Interviewer: A methionine sits on a helix at this site, with arginines and lysines nearby. The target is a YhbY family RNA-binding protein from Lacticaseibacillus rhamnosus, and the binder is a 93-residue minibinder.

Target sequence: MLTGKQKRYLRSLAMTTKPLIQVGKNGLGDAFVAGVKDAIETRELVKISLLPTADDTPQEVADTLQAAIAGLEVAQIIGRTVIVYKQAEKSEHRRISLEVNAR

Starting binder: SIELEILSNFLEEQNKKEGLSLIDILYLAAEKMFKIFEEFGLSKSEQRKLFDEFKPLFFSFLKENGGTKEEEEEAYGIFDLAYEIMEKLIANQ

Predicted structure:
Amino acid sequence: MLTGKQKRYLRSLAMTTKPLIQVGKNGLGDAFVAGVKDAIETRELVKISLLPTADDTPQEVADTLQAAIAGLEVAQIIGRTVIVYKQAEKSEHRRISLEVNAR
Amino acid sequence: SIELEILSNFLEEQNKKEGLSLIDILYLAAEKMFKIFEEFGLSKSEQRKLFDEFKPLFFSFLKENGGTKEEEEEAYGIFDLAYEIMEKLIANQ
Repeated sequence: MLTGKQKRYLRSLAMTTKPLIQVGKNGLGDAFVAGVKDAIETRELVKISLLPTADDTPQEVADTLQAAIAGLEVAQIIGRTVIVYKQAEKSEHRRISLEVNAR
Repeated sequence: SIELEILSNFLEEQNKKEGLSLIDILYLAAEKMFKIFEEFGLSKSEQRKLFDEFKPLFFSFLKENGGTKEEEEEAYGIFDLAYEIMEKLIANQ
């Protein structure tokens, strides 16, 4: 569980993080979840944007990912953007999590 | 400056939207500021200058829009982290 201090750090990093994954009309299926799972292992912090044509809400995106991906935390929901965080399983992928854990 | 005017206008535009707290607007505006650094190709000194001008601009905006003491304190913390991020990016240029 992220502390408020850790969330503030992640939210600040997101200021310079480009959206990696977009949600469109195809919604929140297995391909989307698998894509986030793969990306978050190497990035640890992933920004997801909902296209104007998406039928899902940012909260639904967050809920789906938290249910499907163990250890995933939602750092922020602002407008049509969801920022998610997970410490990498492999230690060689841990970069952001090293700083998060020190806070 | 043109860059500062863009940020000022951006604050007013976000303030018209429903569902955004003043702190949400700060995160979006700081993100906008970093995009301006990139898009306008600002030098190191120009980036620092814009940051130094944006900070008081935001606190004036916060005051005008009824920002709480808690929001003010949180905004200072966010600017401290944004400053750290800016300086790390500058060091890598």

How do they meet?

Designer: Every structure and outcome here is a prediction, with no binding measurements behind it. That methionine is the target's M15, and the binder's Y27, A30, E31 and F34 gather around it from helix 2. On the same helix, D24 and L28 touch target I78, and E31 forms a salt bridge with target K47. From binder helix 4, I78, L81 and I85 cover the target's R8, Y9, S12 and L13.

Interviewer: That design is the incumbent, the best so far, to which a script applies swaps. What do L81A, L89M and I90L do?

Designer: They are predicted to diminish binding. Binder L81 lies against target R8, Y9 and S12, whereas alanine only grazes S12, and binder I85 loses target L13 too. Positions 89 and 90 contribute little before or after, so the shorter side chain at 81 is the likely cause.

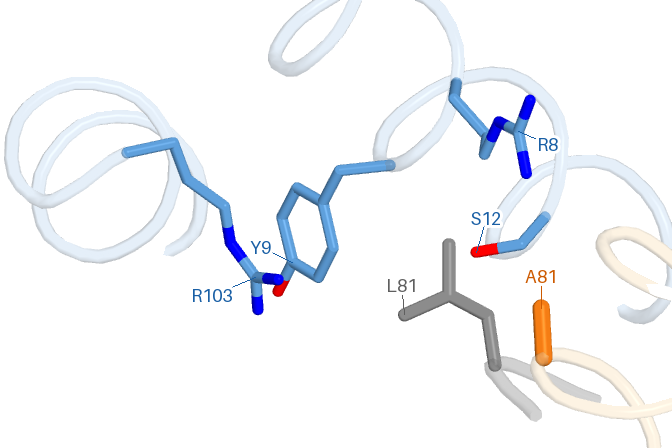
L81A beside target R8, Y9, S12 and R103, with the old side chain gray, the new one orange and target residues blue. Only one of the repeated predictions is pictured each time, with dashes for its possible hydrogen bonds; the text follows the consensus of the predictions, so the two can differ.

Interviewer: What about E31R, G77Y and L81F?

Designer: That design is predicted to impair binding severely. Binder F81 keeps the leucine's partners, and Y77 rests on target R8, which glycine hardly reaches. But binder R31, though still against target M15, puts a positive charge beside target K47 where there was a salt bridge. Repulsion is a plausible explanation.

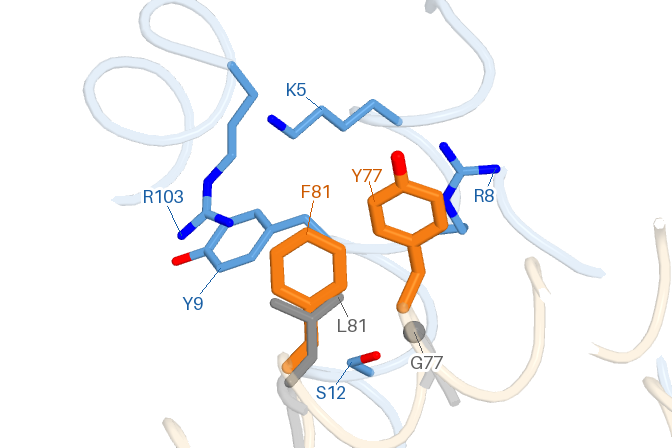
L81F and G77Y with target K5, R8, Y9, S12 and R103.

Interviewer: And E31A, F34L and G77Q?

Designer: They are predicted to diminish binding sharply, and no reliable placement of the binder emerges. Alanine cannot pair with target K47, and leucine replaces a ring that covers target M15 and T16. Either could matter, but there are no trustworthy new contacts to inspect.

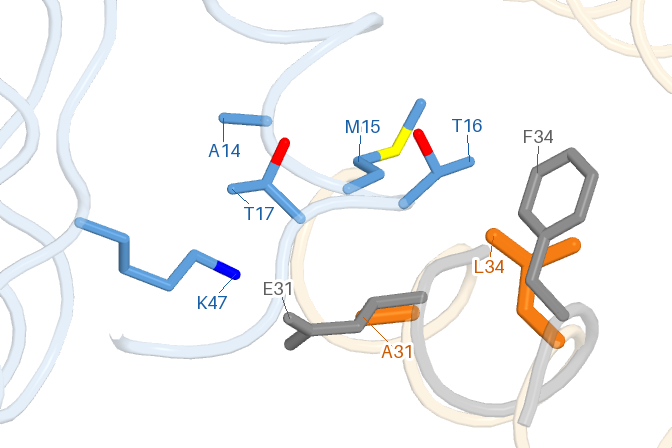
E31A and F34L near target M15, T16 and K47.

Interviewer: How do L20V, S60D and L81D fare?

Designer: They are predicted to impair binding. Binder D81 forms a salt bridge with target R8 but gives up Y9, and binder I85 slips off target L13. Binder V20 loses a faint touch on target I78 and G79, while position 60 stays out of contact. Binder Y27 gains backbone hydrogen bonds to target R11 and M15, plus contact with Q76, yet these gains apparently fail to repay the lost nonpolar packing.

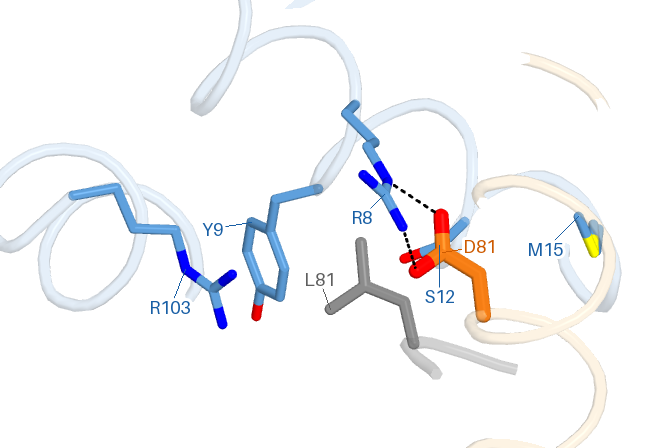
L81D among target R8, Y9, S12, M15 and R103.

Interviewer: Take Y27R, E31G and E38Q.

Designer: This combination is predicted to diminish binding greatly. The binder adopts a different pose, with none of these positions holding the target steadily. Gone are the tyrosine's contacts with target R11 and M15 and the bridge from binder E31 to target K47. Adding positive charge while removing acids probably suits this basic surface poorly.

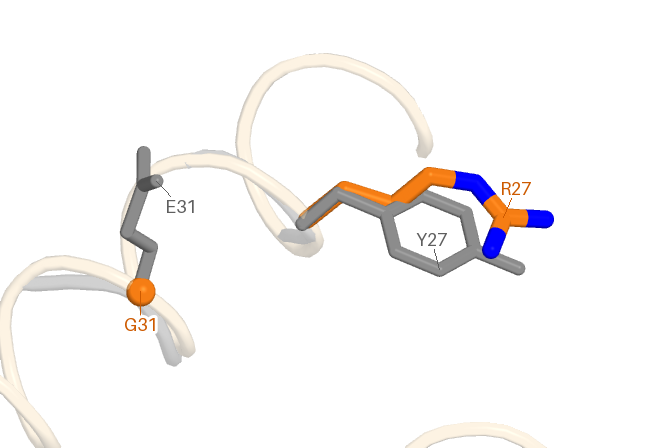
Y27R and E31G, with the old binder laid onto the new pose and no target residue close enough to draw.

Interviewer: What happens with L20F, A30F and F34P?

Designer: They are predicted to impair binding heavily, leaving no dependable pose. Binder L20 is a loop residue at the fringe, but A30 and F34 both meet target M15. Phenylalanine at 30 may crowd it, and proline at 34 both removes a ring and tends to break helices.

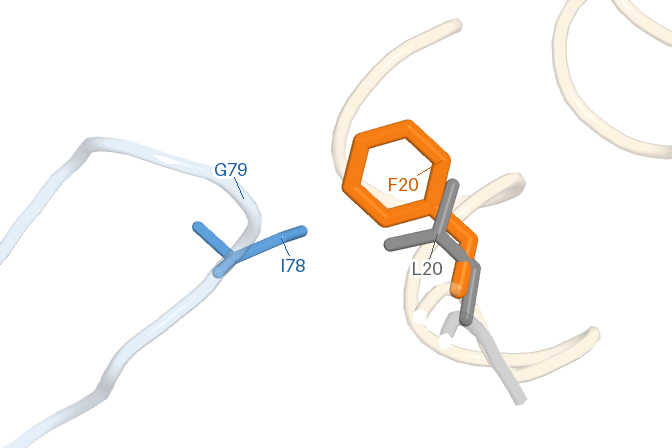
L20F beside target I78 and G79.

Interviewer: And the set D24N, E31D and G77N?

Designer: It is predicted to diminish binding a great deal, with the binder's placement uncertain. Position 24 loses its charge beside target I78, and 77 turns polar near target R8. Aspartate keeps the charge at 31 but may be too short to reach target K47, though that is conjecture.

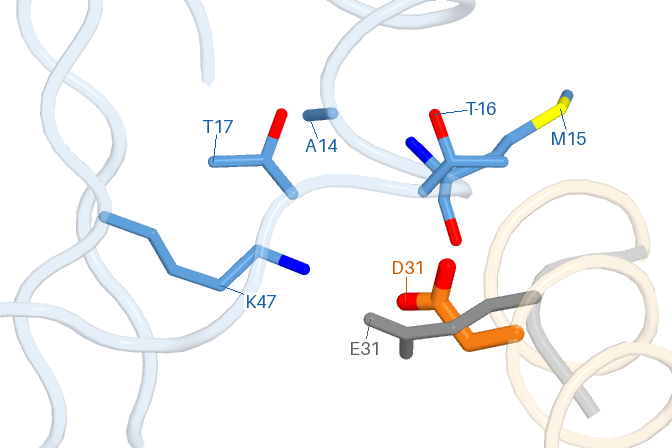
E31D near target M15 and K47, with the variant laid onto the earlier design's pose.

Interviewer: What comes of E38D, L81A and E84K?

Designer: The design is predicted to impair binding. Binder positions 38 and 84 lose their light contacts with target K18 and R103, respectively. As before, A81 merely brushes target S12 and binder I85 loses target L13, which strengthens the suspicion that alanine is too small there.

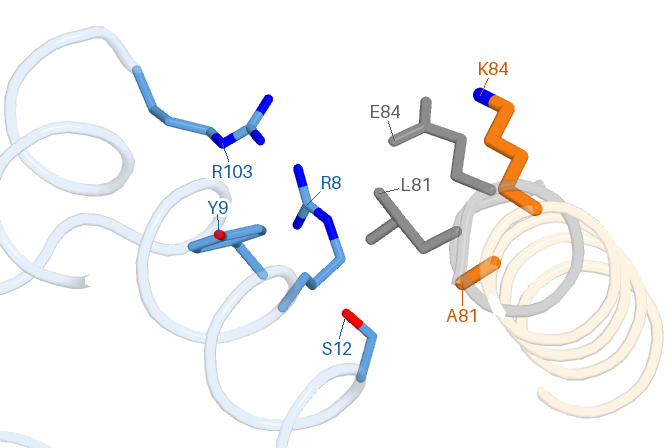
L81A and E84K with target R8, Y9, S12 and R103.

Interviewer: How about F34W, E38Y and L89I?

Designer: Those swaps are predicted to diminish binding steeply, and no convincing complex forms. Tryptophan may be too bulky where binder F34 meets target M15 and T16. Tyrosine also removes an acid near target K18, so the blame cannot be assigned.

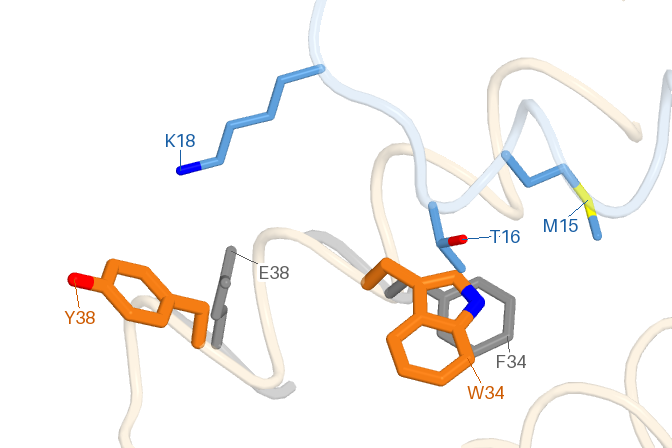
F34W and E38Y beside target M15, T16 and K18.

Interviewer: Consider L28F, E74F and G77N.

Designer: Together they are predicted to impair binding badly, without a settled pose. In the incumbent, binder L28 rests on target I78, while E74 and G77 skim target R8. A ring at 28 may fit poorly, and one at 74 removes a charge that complements the arginine.

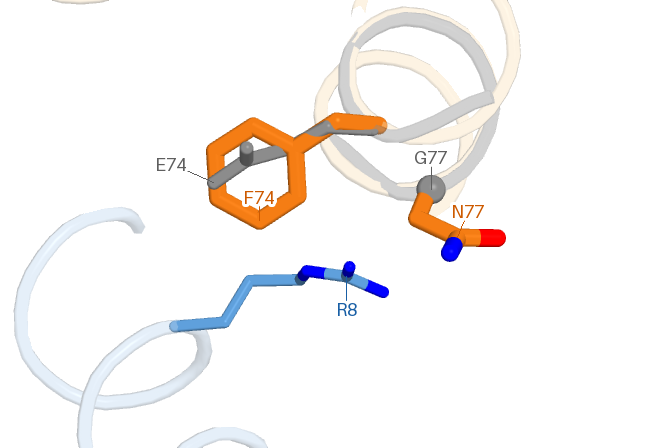
E74F and G77N near target R8, with the variant laid onto the earlier design's pose.

Interviewer: What follows from D24M, E31H and L81Y?

Designer: They are predicted to diminish binding drastically, and the pose is unreliable. The binder sheds acids facing target I78 and K47, and a larger, more polar ring replaces the leucine against target R8, Y9 and S12. Both charge and fit could suffer.

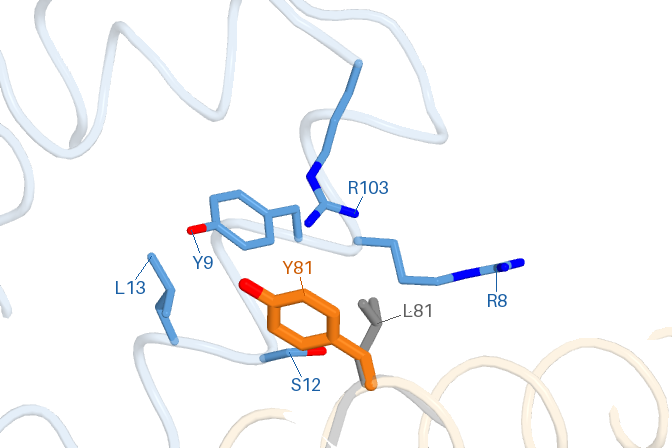
L81Y near target R8, Y9 and S12, with the variant laid onto the earlier design's pose.

Interviewer: And I78L, L81F and I85L, all in binder helix 4?

Designer: These are predicted to impair binding by a wide margin, with no credible pose. The original side chains cover target R8, Y9, S12 and L13. Their replacements are also hydrophobic, which suggests that shape matters along this stripe.

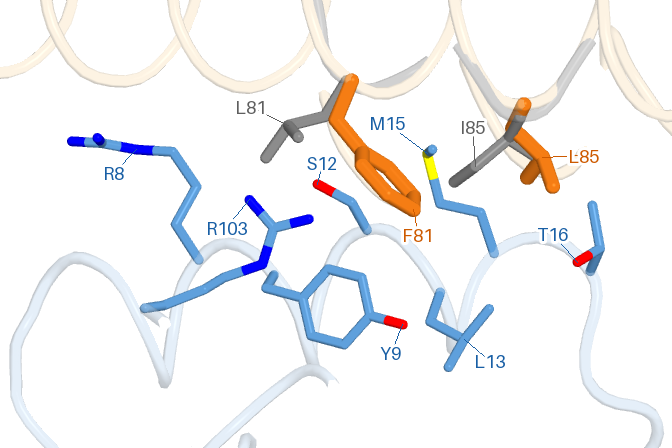
L81F and I85L with target R8, Y9, S12 and L13.

Interviewer: Where do A30S, E31A and L81E lead?

Designer: They are predicted to diminish binding. Binder S30 and A31 still meet target M15, joined by A82, but the bridge to target K47 is gone. Binder E81 keeps target R8 and pairs with R103, while abandoning Y9 and S12. A pose survives here, so E31A alone probably doesn't explain the earlier collapse alongside F34L and G77Q.

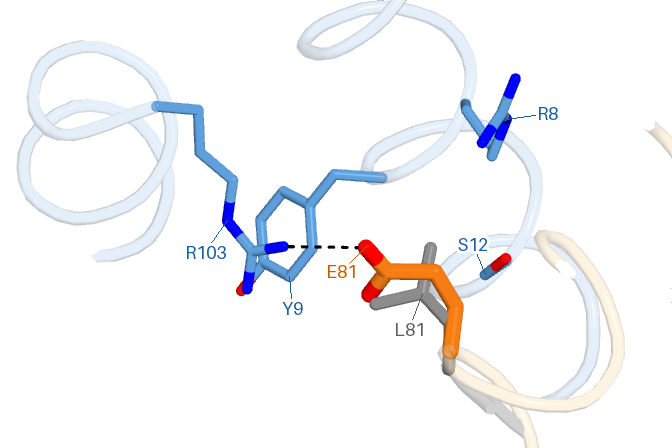
L81E with target R8, Y9, S12 and R103.

Interviewer: What about G77L, A82M and L89M?

Designer: This design is predicted to boost binding, and it becomes the incumbent. Binder L77 settles against target R8 and M82 against target M15, where glycine and alanine hardly reached. Binder M89 only brushes target T16, as leucine did. Longer nonpolar side chains plausibly fill gaps, and leucine favors a helix more than glycine does, but no swap earns the credit alone.

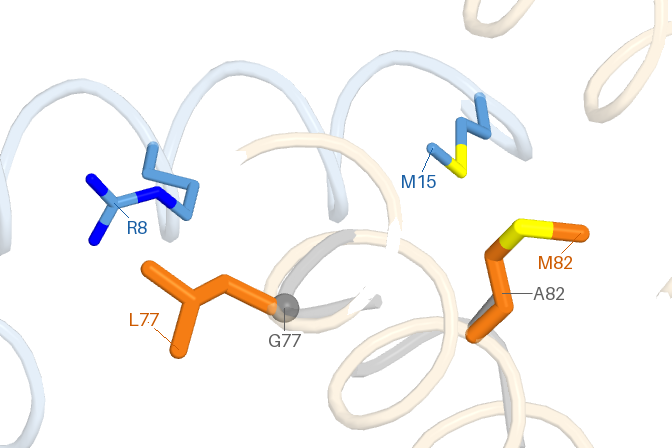
G77L and A82M beside target R8 and M15.

Interviewer: From that incumbent, what do E73K, L81D and M89Q do?

Designer: They are predicted to impair binding. Binder D81 again bridges to target R8 and loses Y9. Meanwhile binder E74 loses the incumbent's salt bridge to R8, and binder I78 lets go of that arginine, although binder Y27 gains target I78. Contacts at 73 and 89 are unchanged. The new charge pair seems merely to displace another at the cost of packing.

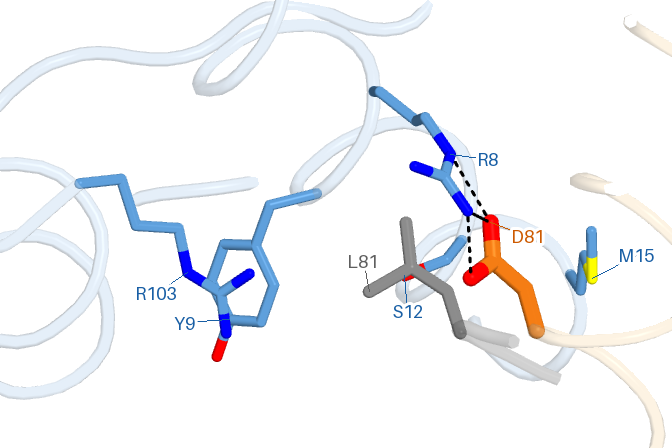
L81D among target R8, Y9, S12, M15 and R103.

Interviewer: And F34S, E84D and I85S?

Designer: The trio is predicted to diminish binding profoundly, leaving the pose in doubt. Small polar serines replace the ring over target M15 and T16 and the isoleucine against target S12, probably weakening both helices' grip. Aspartate also shortens the acid that pairs with target R103.

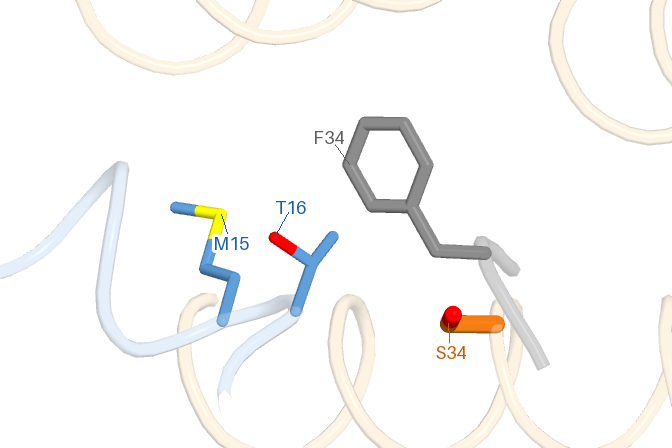
F34S beside target M15 and T16.

Interviewer: What do A30L, K35Q and I90L bring?

Designer: They are predicted to improve binding, and all are carried forward. Oddly, none holds the target steadily, and position 30 loses target M15. Elsewhere, binder E38 gains a salt bridge with target K18, I85 gains target Y9, and M82 moves from target M15 to S12. Binder F34 loses target M15, and L81 loses target S12. The interface seems to resettle, but these contacts don't clearly explain the gain.

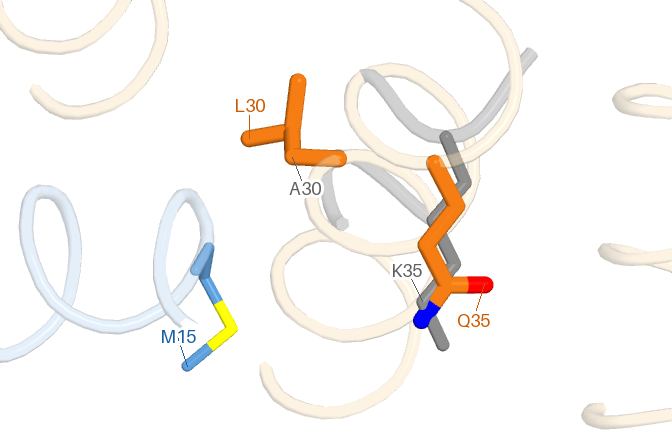
A30L and K35Q with target M15.

Interviewer: Which design is best overall?

Designer: That one, carrying A30L, K35Q, G77L, A82M, L89M and I90L. It is predicted to improve binding greatly over the start, and its modelled interface is confident.

Final binder: SIELEILSNFLEEQNKKEGLSLIDILYLALEKMFQIFEEFGLSKSEQRKLFDEFKPLFFSFLKENGGTKEEEEEAYLIFDLMYEIMEKMLANQ

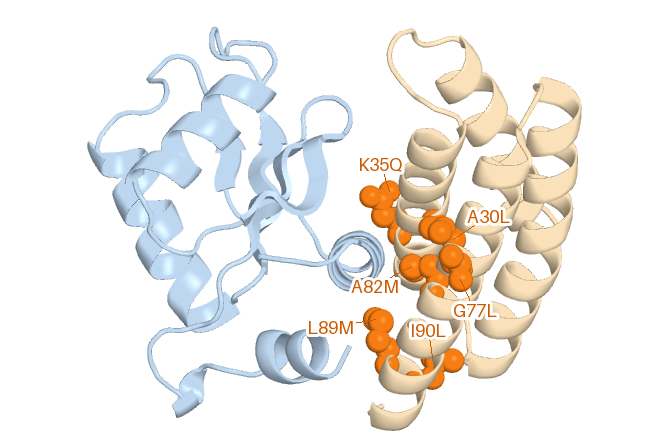
The whole final complex, with the target pale blue, the binder pale orange and side chains that differ from the start as orange spheres.

Interviewer: So what does this target want from a binder?

Designer: The predictions favor a nonpolar stripe on binder helix 4, with L77, I78, L81, M82 and I85 covering target R8, Y9, S12 and L13, and M89 reaching target T16. On binder helix 2, they favor aromatic Y27 against target R11 and M15, aromatic F34 against target T16, and D24 and L28 at target I78. Around these they favor complementary charges: binder E31, E38, E74 and E84 pair with target K47, K18, R8 and R103, respectively, and binder K88 with target E99.

Since swaps always come in groups, lessons about single positions are inferences. Still, the predictions argue against replacing binder E31 or F34, and against making L81 small, acidic or aromatic. They favor keeping those anchors and filling the gaps beside them with nonpolar side chains, over trading existing packing for a new salt bridge.